Engineer: The target is an SCP2 domain-containing protein from Actinomycetes: MTTPVLSPEWMQTYGELWNNTEATRQGLKKLSMVIEYRLAEDESRAGQIQVVLGEVVRAGAPADGVKPEFVLTANTDTWQRLGLGELPAAKAMVTREVKFRGPMAVAMANLPSLEAAMKMMGQIDGTDWSV

The starting antibody Fv, numbered sequentially along each chain, is: VH: EVQLVQSGAEVKKPGSSVKVSCKASGGTFRDYGYSWVRQAPGQGLEWMGGYNLSNGNLNYAQKFQGRVTITADESTSTAYMELSSLRSEDTAVYYCARFGDFDDDDDYYSENALAYWGQGTLVTVSS VL: DIQMTQSPSSLSASVGDRVTITCRASQSVMYVLNWYQQKPGKAPKLLIYDASSLYSGVPSRFSGSGSGTDFTLTISSLQPEDFATYYCQQGYSYPLTFGQGTKLEIK

Co-folded model of the target and the binder:
Amino acid sequence: MTTPVLSPEWMQTYGELWNNTEATRQGLKKLSMVIEYRLAEDESRAGQIQVVLGEVVRAGAPADGVKPEFVLTANTDTWQRLGLGELPAAKAMVTREVKFRGPMAVAMANLPSLEAAMKMMGQIDGTDWSV
Amino acid sequence: EVQLVQSGAEVKKPGSSVKVSCKASGGTFRDYGYSWVRQAPGQGLEWMGGYNLSNGNLNYAQKFQGRVTITADESTSTAYMELSSLRSEDTAVYYCARFGDFDDDDDYYSENALAYWGQGTLVTVSS
Amino acid sequence: DIQMTQSPSSLSASVGDRVTITCRASQSVMYVLNWYQQKPGKAPKLLIYDASSLYSGVPSRFSGSGSGTDFTLTISSLQPEDFATYYCQQGYSYPLTFGQGTKLEIK
């Protein structure tokens, strides 16, 4: 009944939620990017989404030969706090609780939409946060 | 090898427009972000705007809002910057520059920095 | 807009000297601070990206440090070819902004 965080099945549910969330889908409607999320405890546990004009068109394990434009790495406690809205994404990046790789100015210009994307991690019922 | 080759120098009258081209080679044009930076004689560098083709992000410095238009043509691998309503203070060298990309070992990235620069285009605005 | 202020505006030094140039941002840019070298009549050349990372092909005598608002570019042993103007630039948020430049002259 539980789904491991960032697993391919979990990522598919995340992608569906993204496409039904106005703050992410509509907020990023002019942008396309590949975003990868990783667990700091075990970075081989990663999930990836491909966004095309705001819509997730692929969600799952990192695809062979696809280099993500954004990579976010955090431990499970940090991911949970982001998902619960207890930790703003910008603060987490400043304190290095989230390790961020990618074009920073693009992220800062779209911070409200990316913040919504972080909160969606806490909206997937039955998430198994164990590592 | 990455190269950015810009169009030649221009002399313009006040009130006219100039369109500077920047042809990119070395890599896939649409995977990168391009910026336009100008430098007036004896002055420092001034960012005008940029177009990140990889994600569609287009931004202009407020100083140039309404006068600058940045476009790109993927079929010719060419970025363009057009500046309208020219004034004498627009006399400058105009550079196109491309952001870097991250290296092979998945370590770190120059995607935040302007790694490659065109040779510059002198635009002179005089009566 | 984030203002970038460099210090000093110019300096003179001899070959072999250790040279330090500072850059201050009006608000935090985290680590997203780049350094460029520009010689007369030439385009700028990237030296250091993201505060402390040495760009490919740049001599190891160049180094960068700092985070947040205060940053330093160091040339550990000045060479004749280092005679140039140096610029810092923040890439943290739009509009991207440059410092006013530091002109390094060799005695």

Analyst: All structures here are modelled, and effects on binding are predicted from those models rather than measured.

Engineer: What does heavy-chain N57S do?

Analyst: The calculation favors it. In CDR-H2, the asparagine rests against the target's V106, whereas the smaller serine only grazes V106 and L31. Heavy-chain D107 also gains a salt bridge to target K99. Trimming a polar amide beside hydrophobic residues may let the loops settle differently. This mutant becomes the parent.

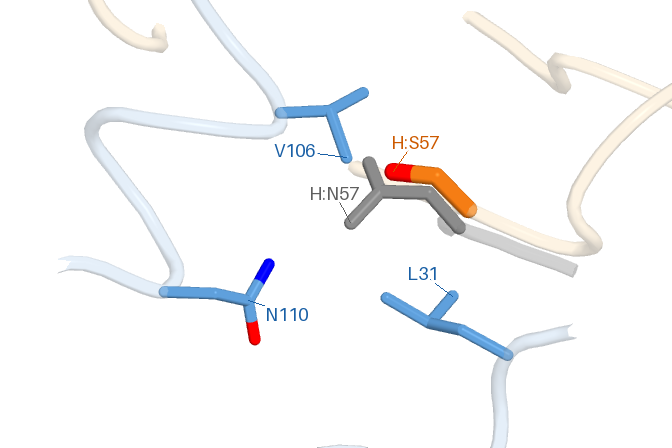
Heavy-chain N57S near target L31, V106 and N110, with the old side chain gray, the new one orange and target residues blue. The close-ups each come from a single predicted structure, whose polar contacts are dashed; the discussion ignores those that don't recur across predictions.

Engineer: And heavy-chain N55M/Y109N?

Analyst: That pair is predicted to be beneficial. Methionine 55 keeps the backbone hydrogen bond to target S32 and gives up asparagine's hydrogen bond to E69, instead lying against M33, E69, F70 and V106. In CDR-H3, position 109 loses a backbone hydrogen bond to target G102 and just brushes R101, while heavy-chain E111 gains contact with G102. A flexible, nonpolar side chain plausibly suits the largely hydrophobic patch around 55, but neither swap is tested alone. Both join the parent.

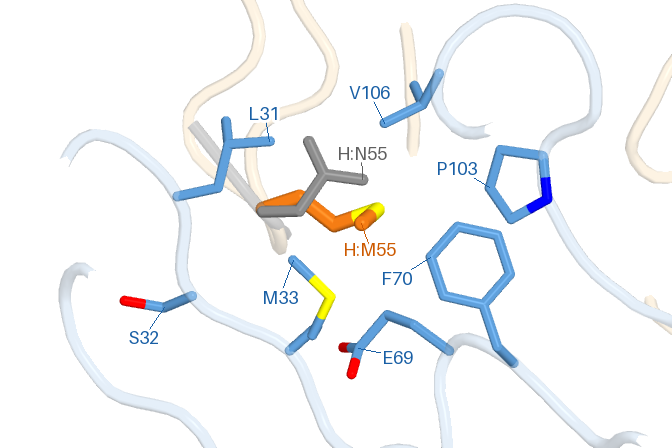
Heavy-chain N55M with target S32, M33, E69, F70 and V106.

Engineer: What about heavy-chain G56V with light-chain Y92F?

Analyst: The prediction is neutral, so the parent stands. Glycine 56 skims target K30 and L31, while valine reaches L53. Neighboring heavy-chain M55 trades target M33 and V106 for P103, and light-chain Y94 loses target A109. In CDR-L3, phenylalanine 92 covers target M104 and M108 as tyrosine does.

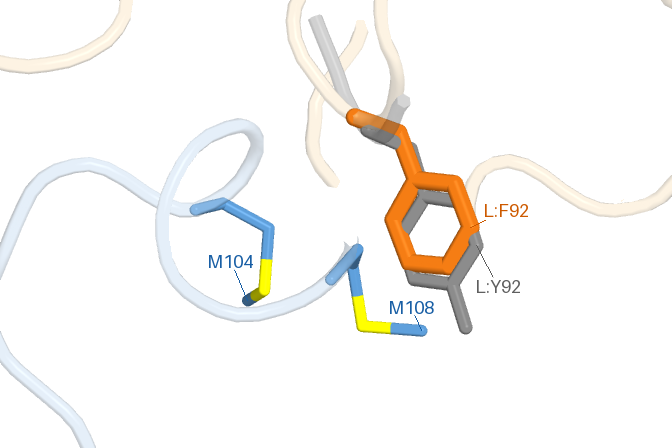
Light-chain Y92F beside target M104 and M108.

Engineer: How does heavy-chain S57T with light-chain V32H fare?

Analyst: It is strongly disfavored by the calculation and is dropped. Threonine 57 makes fuller contact with target L31, and histidine 32, in CDR-L1, still meets target M104. But CDR-H3 loosens: heavy-chain F102 leaves target R101, E111 leaves target G102, and N112 loses its hydrogen bond to the M104 backbone. A polar ring may sit poorly against that methionine, though either swap could be responsible.

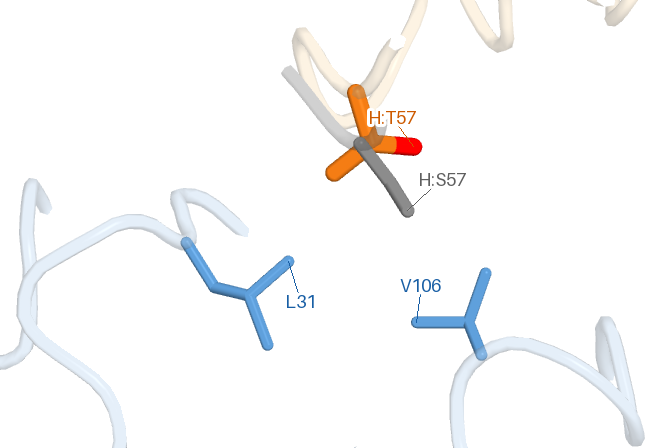
Heavy-chain S57T near target L31 and V106.

Engineer: Next is heavy-chain F99L with light-chain Y92F.

Analyst: The calculation sees little difference, and neither swap is kept. Position 99 in CDR-H3 makes no lasting target contact as phenylalanine or leucine, and the ring at 92 stays against target M104 and M108.

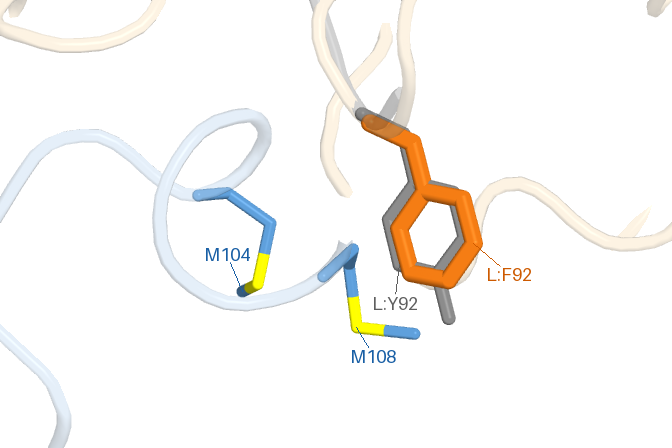
Light-chain Y92F with target M104 and M108.

Engineer: And light-chain Y92F alone?

Analyst: It is predicted to be neutral, leaving the parent as it is. Removing the hydroxyl preserves contact with both target methionines, suggesting that the nonpolar part of the side chain does the work.

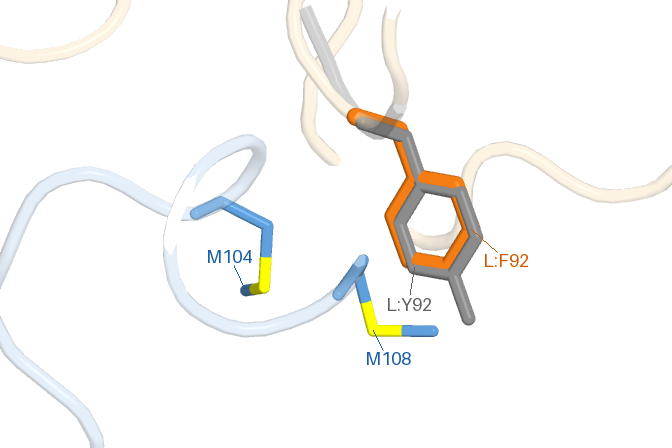
Light-chain Y92F against target M104 and M108.

Engineer: What about heavy-chain G56V alone?

Analyst: This is neither favored nor disfavored, and is set aside. Valine again reaches target L53, heavy-chain M55 exchanges target M33 and V106 for P103, and light-chain Y94 loses target A109. These shifts therefore follow the valine, whose new contact may simply offset the losses.

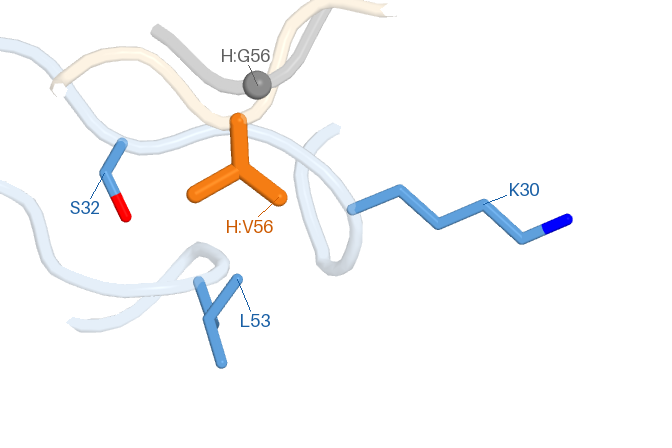
Heavy-chain G56V near target K30, S32 and L53.

Engineer: What happens with light-chain V32L?

Analyst: It is predicted to be deleterious, so valine stays. Leucine still touches target M104, but heavy-chain N112 loses its hydrogen bond to that residue's backbone, heavy-chain F102 leaves target R101, and light-chain Y94 leaves target A109. The CDR-H3 losses echo the histidine mutant. Since leucine is nonpolar, its shape may be what disturbs the fit around M104.

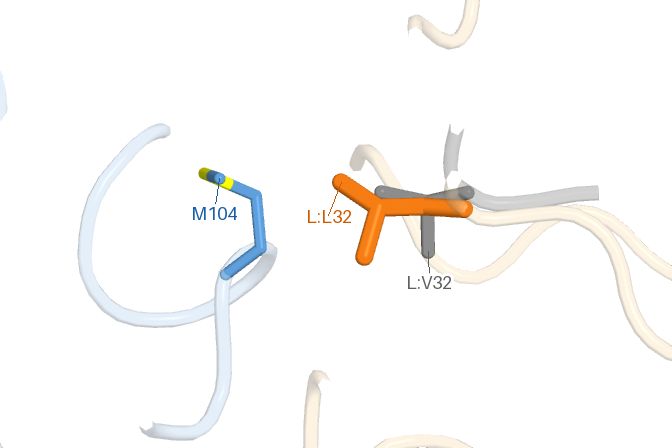
Light-chain V32L beside target M104.

Engineer: How about heavy-chain F102D with light-chain Y92I?

Analyst: The calculation rates it level with the parent, which is retained. In CDR-H3, phenylalanine 102 leans on target R101, while aspartate forms a salt bridge with it and touches K67. Isoleucine 92 maintains contact with target M104 and M108. The arginine seems to accept a ring or an acid, and 92 may not need to be aromatic, though opposing effects could cancel.

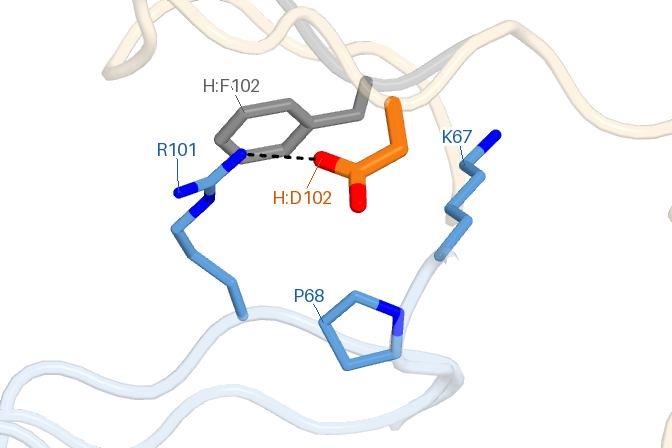
Heavy-chain F102D with target K67, P68 and R101.

Engineer: And heavy-chain S54K/D107N?

Analyst: The predicted effect is neutral, and the pair is not adopted. Serine 54 in CDR-H2 hardly reaches target S32 and E69, whereas lysine makes a salt bridge with E69. The cost of stripping water from the charges may offset that attraction. Position 107 has no persistent contact with either side chain, so its earlier salt bridge is already absent in this parent.

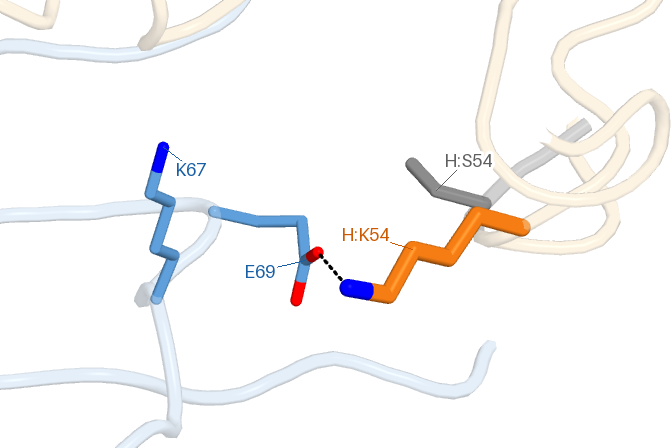
Heavy-chain S54K near target K67 and E69.

Engineer: What does light-chain Y31E/Y94W do?

Analyst: It comes out neutral in the calculation, so both tyrosines remain. In CDR-L1, tyrosine 31 lies against target R96, but glutamate finds no stable partner despite its complementary charge. In CDR-L3, tryptophan 94 covers the same helical residues as tyrosine, target A105, V106 and A109, so the larger ring reaches nothing new.

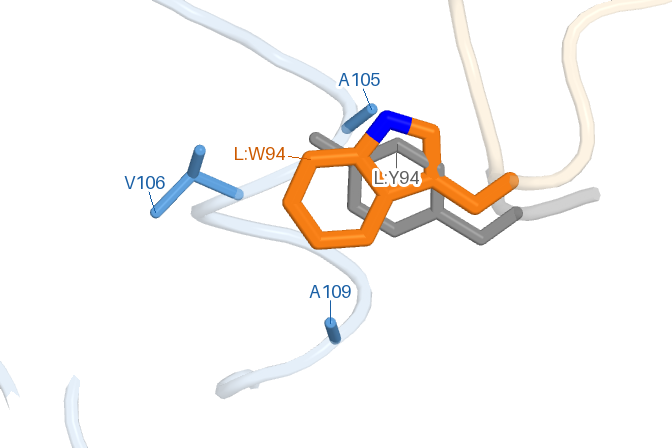
Light-chain Y94W against target A105, V106 and A109.

Engineer: Now take heavy-chain M55L with light-chain Y92F.

Analyst: No real change is predicted, and the parent holds. Leucine keeps the backbone hydrogen bond to target S32 and the contacts with M33, E69, F70 and V106, adding P103. Phenylalanine 92 keeps its usual partners, while light-chain Y94 loses target A109. Since Y92F alone is neutral, leucine appears to be a fair substitute for methionine.

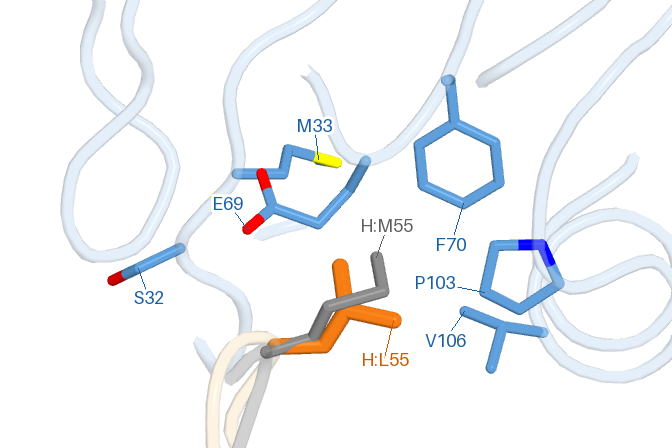
Heavy-chain M55L among target S32, M33, E69, F70, P103 and V106.

Engineer: What about heavy-chain N52S?

Analyst: The calculation is indifferent, so asparagine stays. This CDR-H2 residue only brushes target P103, and serine makes no consistent contact. Heavy-chain M55 also slips off target M33, with no evident cost.

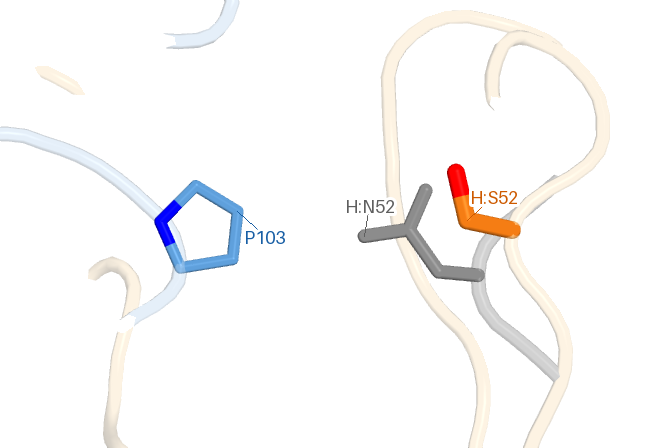
Heavy-chain N52S near target P103.

Engineer: And light-chain V32F/G91I?

Analyst: Together they are predicted to be neutral and are not carried forward. Phenylalanine 32 keeps valine's contact with target M104 and extends to M93 and F100. Position 91 in CDR-L3 only skims target M104 and A105, as glycine or isoleucine. Size alone thus seems not to explain the leucine result. A flat, nonpolar ring may find room that leucine cannot, or G91I may compensate.

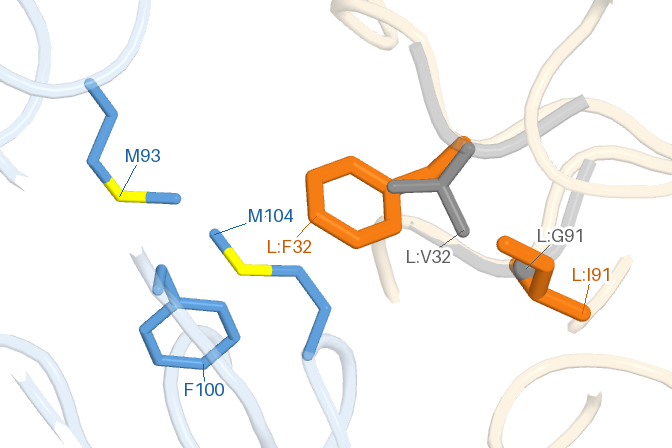
Light-chain V32F/G91I with target M93, F100 and M104.

Engineer: How does heavy-chain Y108F/E111K fare?

Analyst: It too is neutral by the calculation, and the parent is unchanged. Without its hydroxyl, residue 108 loses the hydrogen bond to target R96 and instead meets P68, V71 and R101. Glutamate 111 contacts target G102, whereas lysine lightly touches P68 and E69. This stretch of CDR-H3 appears able to rearrange at little net cost.

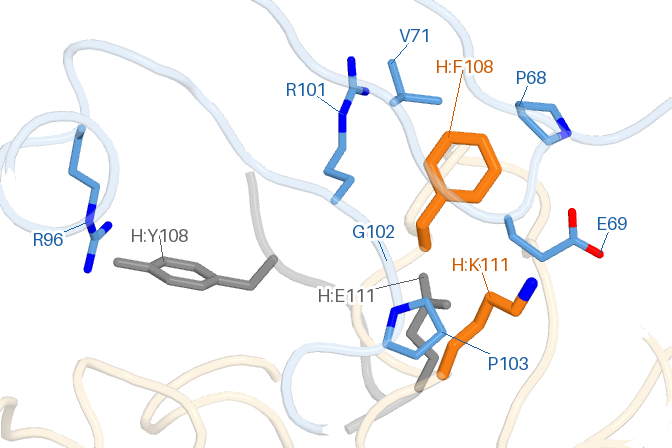
Heavy-chain Y108F/E111K near target P68, E69, V71, R96, R101 and G102.

Engineer: Which design is best overall?

Analyst: Heavy-chain N55M/N57S/Y109N with the original light chain is favored over the start, and its interface is predicted with confidence. Its sequence is: VH: EVQLVQSGAEVKKPGSSVKVSCKASGGTFRDYGYSWVRQAPGQGLEWMGGYNLSMGSLNYAQKFQGRVTITADESTSTAYMELSSLRSEDTAVYYCARFGDFDDDDDYNSENALAYWGQGTLVTVSS VL: DIQMTQSPSSLSASVGDRVTITCRASQSVMYVLNWYQQKPGKAPKLLIYDASSLYSGVPSRFSGSGSGTDFTLTISSLQPEDFATYYCQQGYSYPLTFGQGTKLEIK

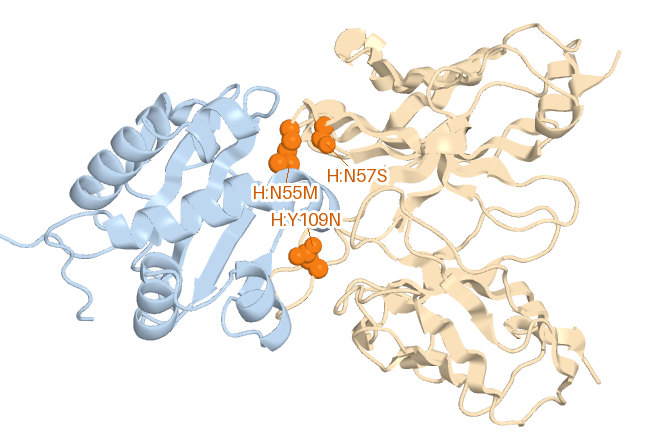
The final complex, with the target pale blue, the binder pale orange and side chains that differ from the start as orange spheres.

Engineer: What does this target want from a binder?

Analyst: The predictions favor nonpolar cover for its hydrophobic surfaces, supported by backbone hydrogen bonds. Heavy-chain 55 suits methionine or leucine against target M33, F70 and V106, with its backbone paired to S32. Nearby, serine is favored over asparagine at heavy-chain 57.

The light chain covers the target's helices: M30 lies on target M93 and V94, V32 on M104, Y92 on M104 and M108, and Y94 on A105, V106 and A109. Position 92 accepts tyrosine, phenylalanine and apparently isoleucine, while 94 seems to take either tyrosine or tryptophan.

In CDR-H3, heavy-chain N112 hydrogen-bonds to the backbone of target G102 and M104, and heavy-chain 102 meets target R101 with a ring or an acid. Both disfavored mutants lose the M104 hydrogen bond and that R101 contact, so these look worth preserving. Mutants that add salt bridges to target E69 or R101 bring no predicted gain. At light-chain 32, the predictions favor keeping valine and avoiding leucine, and they also weigh against histidine there combined with threonine at heavy-chain 57.